A glutamate on an exposed strand marked one end of the binding site on this target, an HTH marR-type domain-containing protein. Acidic loops lay nearby, and a helical face completed the surface offered to a helical minibinder of 93 residues. All structures and effects on binding described here were inferred by computation, and none was observed in an experiment.

Target sequence: MHRNPDSRTERQARAAWLAYRRLHERVDAEIARDLERECGLSMPDYDVLAALTELESPDTCIRVRGLAAHLSWAHSRLSRQLGRMEQRGLIAREPCERDGRGDDVLLTKSGRETVETAAPTYNSSVRDRFTVRLTPQQLAALIEIERAIAKGQ

Starting binder: GREDRREDRRENYKERAEREKIFLEVREEGLEILRRFLEKFGAESEAGQETSAFVQFSLAFLDTLSIAGSEETFRESVEEFRRALKEVAKLIE

The predicted pose of the binder on its target:
Amino acid sequence: MHRNPDSRTERQARAAWLAYRRLHERVDAEIARDLERECGLSMPDYDVLAALTELESPDTCIRVRGLAAHLSWAHSRLSRQLGRMEQRGLIAREPCERDGRGDDVLLTKSGRETVETAAPTYNSSVRDRFTVRLTPQQLAALIEIERAIAKGQ
Amino acid sequence: GREDRREDRRENYKERAEREKIFLEVREEGLEILRRFLEKFGAESEAGQETSAFVQFSLAFLDTLSIAGSEETFRESVEEFRRALKEVAKLIE
Repeated sequence: MHRNPDSRTERQARAAWLAYRRLHERVDAEIARDLERECGLSMPDYDVLAALTELESPDTCIRVRGLAAHLSWAHSRLSRQLGRMEQRGLIAREPCERDGRGDDVLLTKSGRETVETAAPTYNSSVRDRFTVRLTPQQLAALIEIERAIAKGQ
Repeated sequence: GREDRREDRRENYKERAEREKIFLEVREEGLEILRRFLEKFGAESEAGQETSAFVQFSLAFLDTLSIAGSEETFRESVEEFRRALKEVAKLIE
């Protein structure tokens, strides 16, 4: 007998981890391809634009640090992405009026039009590449798994 | 300038808030029809599971459009969903 009595659980844990990695890699690649083909946007472009629409407020501006936290990105990654998007006219950065520390990030008119045009494509791509391929029970399980891992931080 | 961008932000936020209000209304409509459907056909039945998935997926789609979509796209999608809800309601009749 050359297998550990717990080898079934070890195989299941290993398989689950690999499945999670493959799911993320494959689905993201397909959605990114759809966005590039239909809208000329990278996935990071869309993620930033969508986050800005979510966080928009009449009374406050969005700080770069707050946007990075919302996206779960390193600040340096976001700063480089914002630089590329600013050169393309999708966002603007302004010094914070309140305390002058760091910059606020704003959607431009072009950026807003861009995300408005891309959102249906993004939604359809997520539906086609992910959502309709799963049962309601599987979708609920994914939500529960994410919550369980976030709670254990 | 800076004042123009602030006014644009306020108008965009107001427009989004109105879309979000419409979304909440449609959500209540969809969940009520779903509740009635599940009472008649059973939540664990194939028809119940399919209808629940349709309603919940449609609401997630509309939620995203209420935030990031254009007014036209959002409105058209709401109309499509409401038409589908009328067809579901006929089955409950």

That glutamate, E94, formed salt bridges with R2 and R5 on the binder's first helix. The binder's second helix set F57, F61, T64, L65 and I67 against the target's helices. This design was the current lead as the trials began.

## Trial 1: R9W and T73V

With R9W in helix 1 and T73V in helix 3, the binder was predicted to bind far worse. R9 had rested on target L106, and T73 on target P120. The variant could not be placed reliably, so neither substitution's effect could be traced.

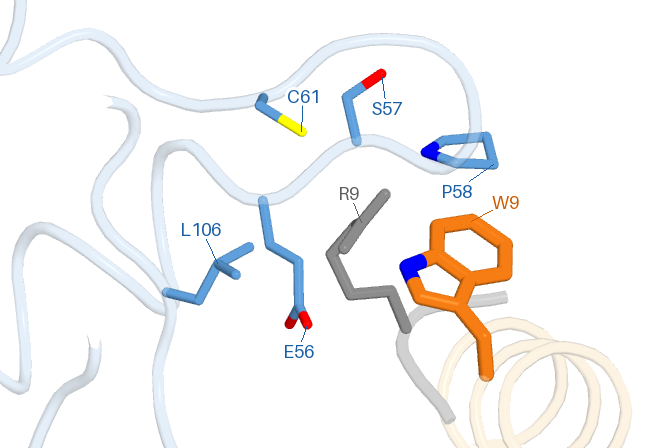
R9W overlaid on the earlier pose near target E56, P58 and L106, with the old side chain gray, the new one orange and target residues blue. Here and below, any dashes link polar atoms that lie close in one sampled model; a bond that most other predictions lack is treated as absent in the text.

## Trial 2: R9E

R9E alone made predicted binding much weaker. No dependable model showed what became of the contact with target L106, but a glutamate would plausibly be repelled by the acidic target residues nearby.

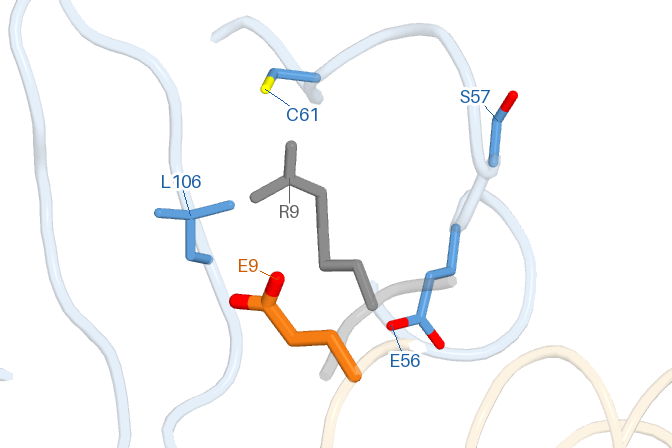
R9E laid onto the earlier pose beside target E56, C61 and L106.

## Trial 3: Q49M and F57Q

The helix 2 pair Q49M and F57Q underperformed in silico. Q49 had only grazed target P136 and Q137, whereas F57 had lain against target R127 and T131. Lost nonpolar packing was a possible cause, though the new geometry was uncertain and neither substitution was tested alone.

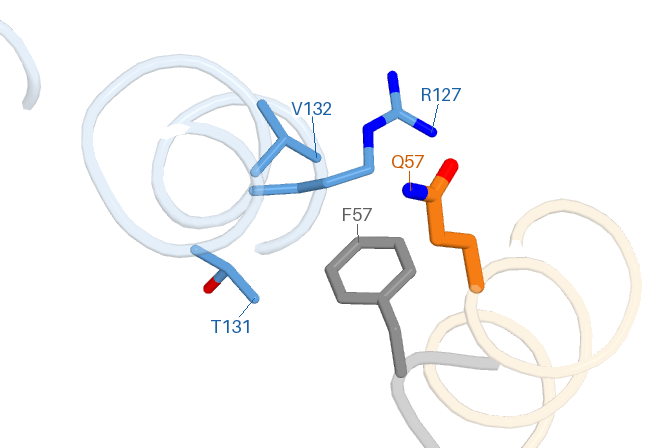
F57Q with target R127, T131 and V132.

## Trial 4: R5K and Q49T

Combining R5K with Q49T was expected to reduce affinity sharply. R5 had paired with target E94, and lysine keeps the charge but lacks arginine's forked hydrogen-bonding group. Without a credible complex, that difference could not be separated from the change at peripheral Q49.

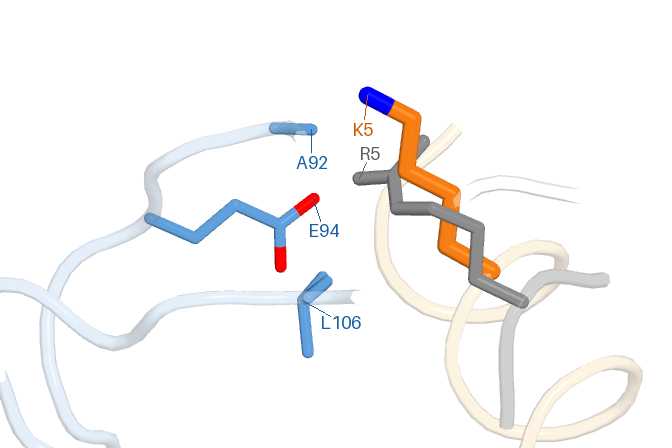
R5K near target A92, E94 and L106.

## Trial 5: L65F and S70F

L65F in helix 2 and S70F in the following loop were predicted to diminish binding greatly. L65 had nestled against target A119 and P120, and S70 against target E116. Either ring may have been too bulky, but no trustworthy arrangement emerged to show it.

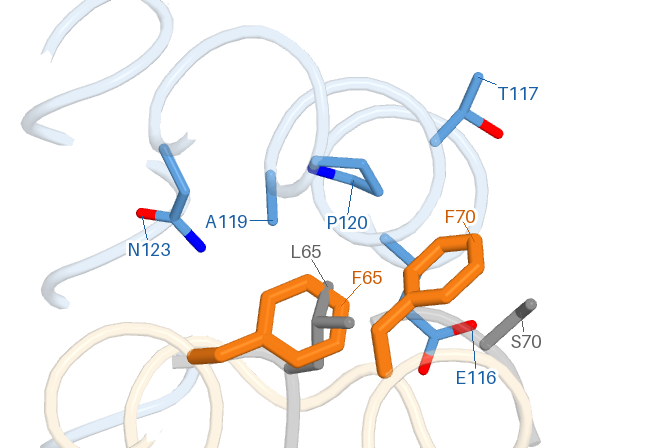
L65F and S70F alongside target E116, A119 and P120.

## Trial 6: R9E and F61I

Predicted binding was weaker with R9E and F61I together. F61 had leaned on target N123 and hydrogen-bonded to it through the binder backbone. The setback was smaller than with R9E alone, a difference the poorly defined complex left unexplained.

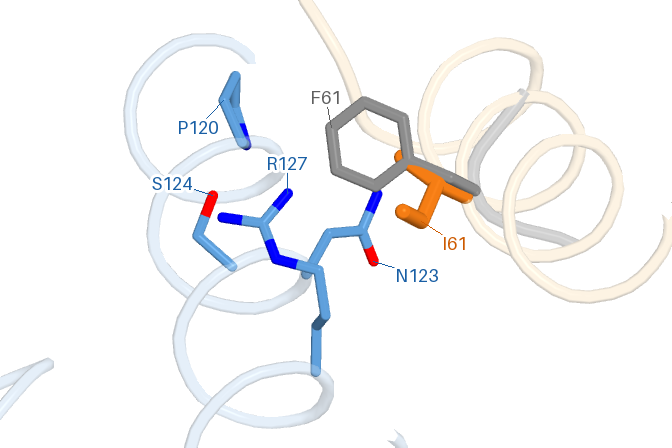
F61I superimposed on the earlier pose, with target P120, N123 and R127.

## Trial 7: R9S and F57Q

A variant bearing R9S and F57Q was predicted to bind far worse. It altered both the helix 1 contact with target L106 and the helix 2 contact with target R127 and T131. Its placement was unresolved, and either loss could have contributed.

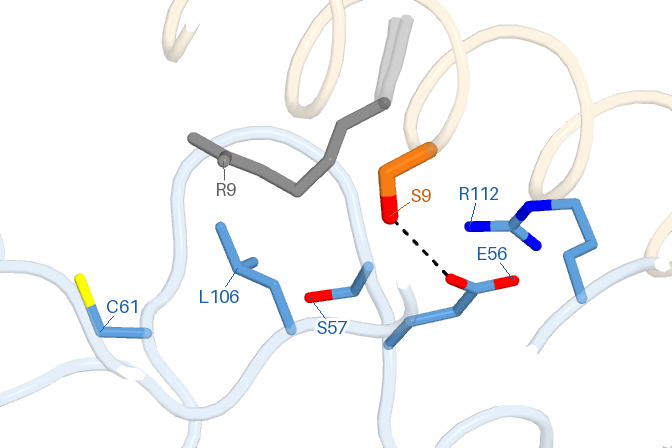
R9S among target E56, L106 and R112.

## Trial 8: I67Q

I67Q, near the end of helix 2, underperformed badly in silico. Isoleucine had pressed against target T53. The variant found no convincing position, but a flexible, polar amide probably made a poor replacement for that hydrophobic surface.

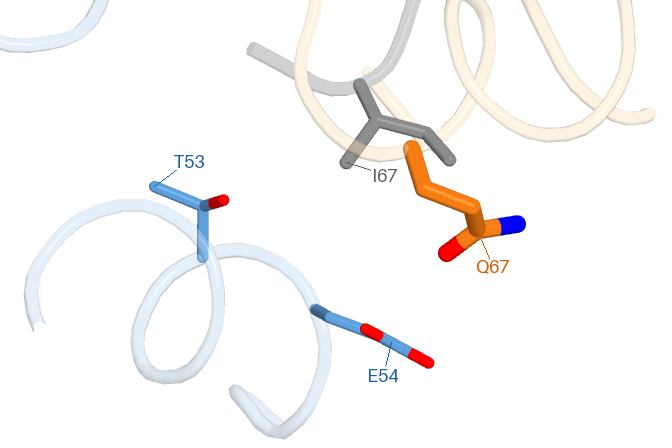
I67Q beside target T53 and E54.

## Trial 9: F57I and E71P

Together, F57I and E71P were expected to reduce affinity severely. F57 had touched target R127 and T131, while E71 had no lasting partner on the target. Proline may have disturbed the start of helix 3, although no reliable complex was available to support that reading.

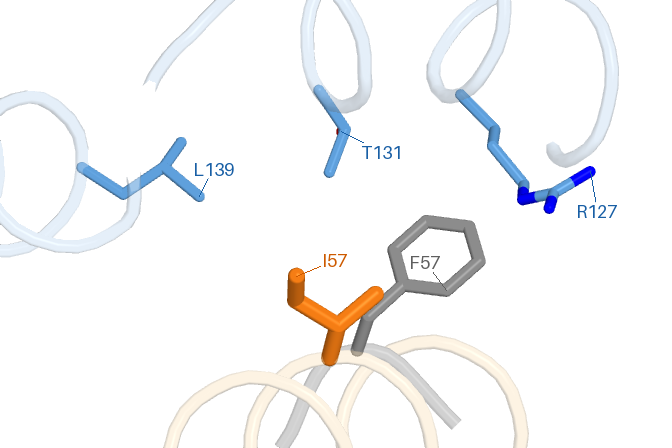
F57I with target R127, T131 and L139.

## Trial 10: I67Y

I67Y was predicted to boost binding greatly, and the variant became the current lead. Tyrosine kept the packing against target T53, extended it to E54 and added a hydrogen bond from its backbone to T53. Its broad, rigid ring probably covered this patch better than either isoleucine or glutamine.

Helix 1 also shifted its contacts. Binder R5 met target A92, and binder R9 gained a salt bridge to target D104 and a hydrogen bond to the backbone of V105. Binder R2 gave up its salt bridge to target E94.

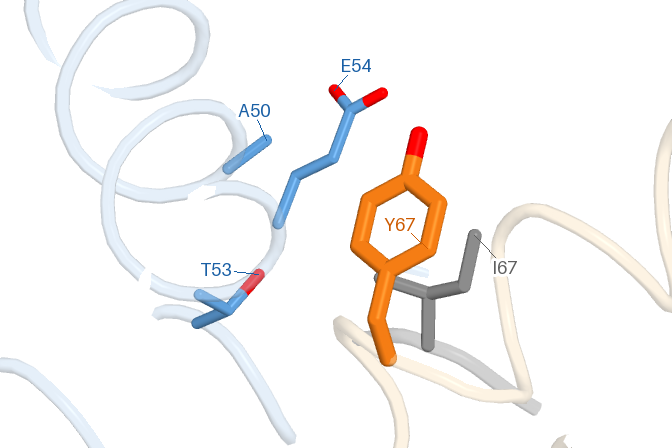
I67Y next to target A50, T53 and E54.

## Trial 11: N12L and Y13M

Introducing N12L and Y13M into helix 1 left predicted binding much weaker than that of the current lead. N12 had met target R112, and Y13 had spread across the target loop of E56, S57 and P58. Methionine may have covered that loop poorly, but the substitutions were paired and the resulting orientation was doubtful.

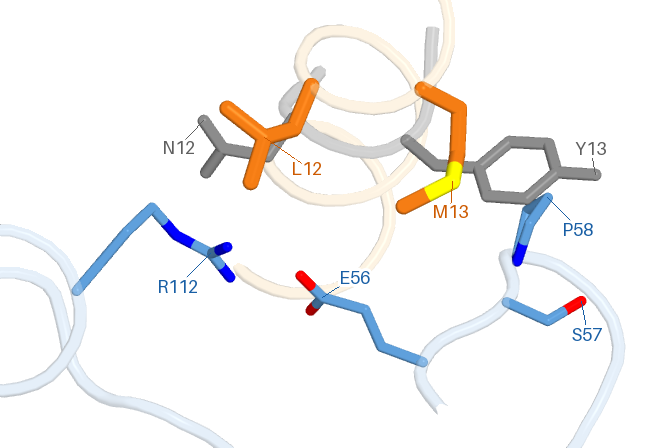
Y13M and N12L facing target E56, S57, P58 and R112.

## Trial 12: F57I and F61E

The design with F57I and F61E outperformed the current lead in silico and replaced it, carrying Y67 forward. I57 reached target R127 and T131, where F57 had by then touched only T131. E61 retained the packing against target N123, and added a backbone hydrogen bond to it and a salt bridge to R127. Binder T73 lost contact with target P120.

Charge pairing offered a reasonable explanation, though neither substitution could be credited alone. The result also cast suspicion on E71P in trial 9, since I57 was tolerated in this different background.

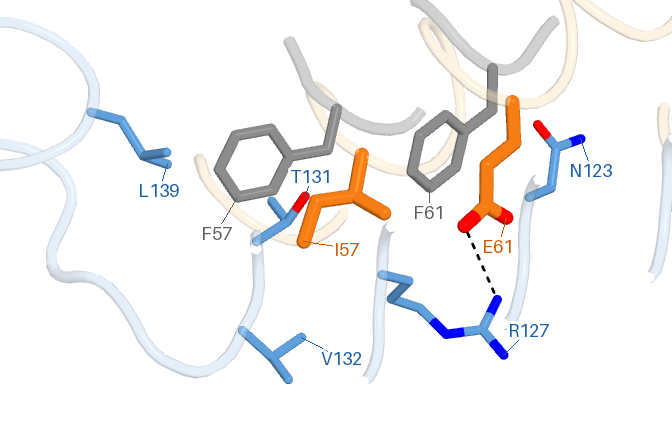
F61E and F57I with target N123, R127 and T131.

## Trial 13: E61Y and A68V

With E61Y and A68V in helix 2, the current lead was predicted to bind much worse. Y61 still touched target N123 but lost the hydrogen bond and the salt bridge to R127. V68 packed against target A50 and A119, forfeiting the hydrogen bond between the backbones of binder A68 and target E116. Binder R6 also lost interactions with target E94, P95 and D104. The added packing apparently could not repay these losses.

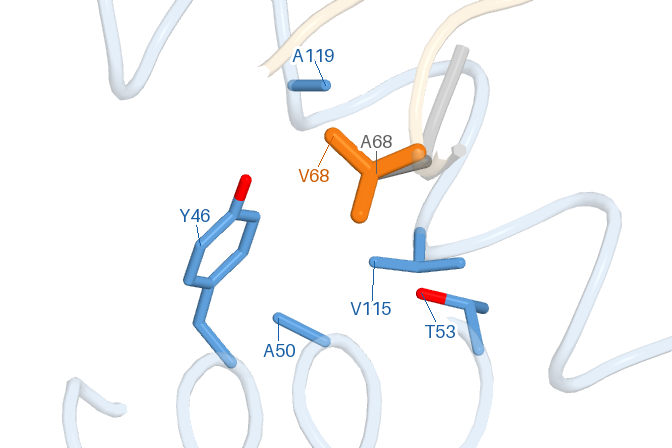
A68V among target Y46, A50, V115 and A119.

## Trial 14: N12L and S70R

N12L combined with S70R was predicted to diminish binding steeply. L12 preserved the contact with target R112. Where serine had simply rested on target E116, R70 formed salt bridges to E113 and E116 and a hydrogen bond to T117. However, binder R5 left target A92, and binder R6 lost its bonds to target E94 and P95. Local gains may have come at the expense of helix 1.

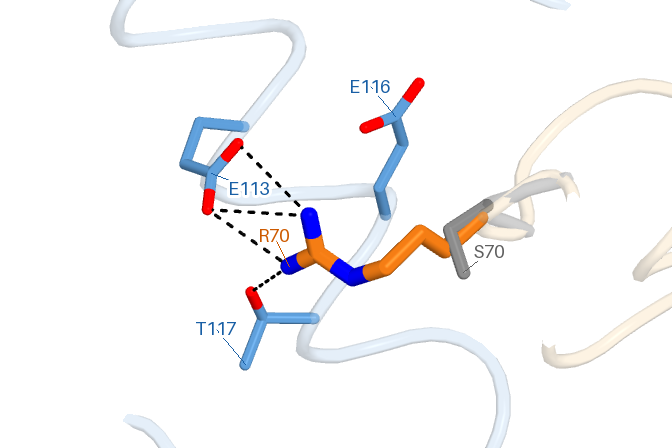
S70R beside target E113, E116 and T117.

## Trial 15: L65N

L65N was expected to reduce affinity by a wide margin. Asparagine traded leucine's packing against target A119 and P120 for a hydrogen bond to N123. Binder A53 gained contact with target P136, but binder R6 and I57 lost packing against target D104 and R127, respectively, and binder E61 lost its hydrogen bond to N123. Leucine's hydrophobic fit probably helped to seat helix 2.

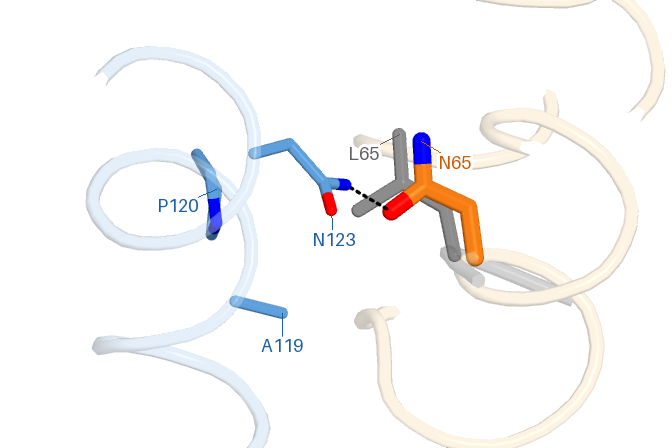
L65N with target A119, P120 and N123.

## The resulting design

The best design overall came from trial 12. It carried F57I, F61E and I67Y and was predicted to bind far better than the starting binder.

Final sequence: GREDRREDRRENYKERAEREKIFLEVREEGLEILRRFLEKFGAESEAGQETSAFVQISLAELDTLSYAGSEETFRESVEEFRRALKEVAKLIE

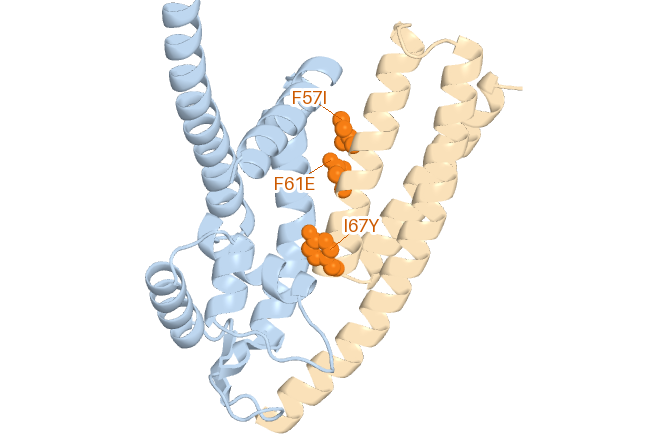
The whole final complex, with the target pale blue, the binder pale orange and the side chains of I57, E61 and Y67 as orange spheres.

## What the target asked of a binder

On binder helix 1, the predictions favored arginines at positions 5, 6 and 9, facing the acidic surface around target E94 and D104. They also favored keeping N12 against target R112 and Y13 over the loop from E56 to P58, although neither was tested alone.

On helix 2, the clearest preferences were for tyrosine at 67, against target T53 and E54, and leucine at 65, against target A119 and P120. A nonpolar residue at 57 and glutamate at 61 were favored as a pair around target R127, and the best design kept small side chains at 68 and 70 near target E116.

The predictions argued against an acid at binder position 9 and polar amides at 65 or 67. On evidence from paired substitutions only, they also discouraged glutamine at 57, bulk at 70 and proline at 71. New local contacts were not favored when they came with a looser hold by helix 1.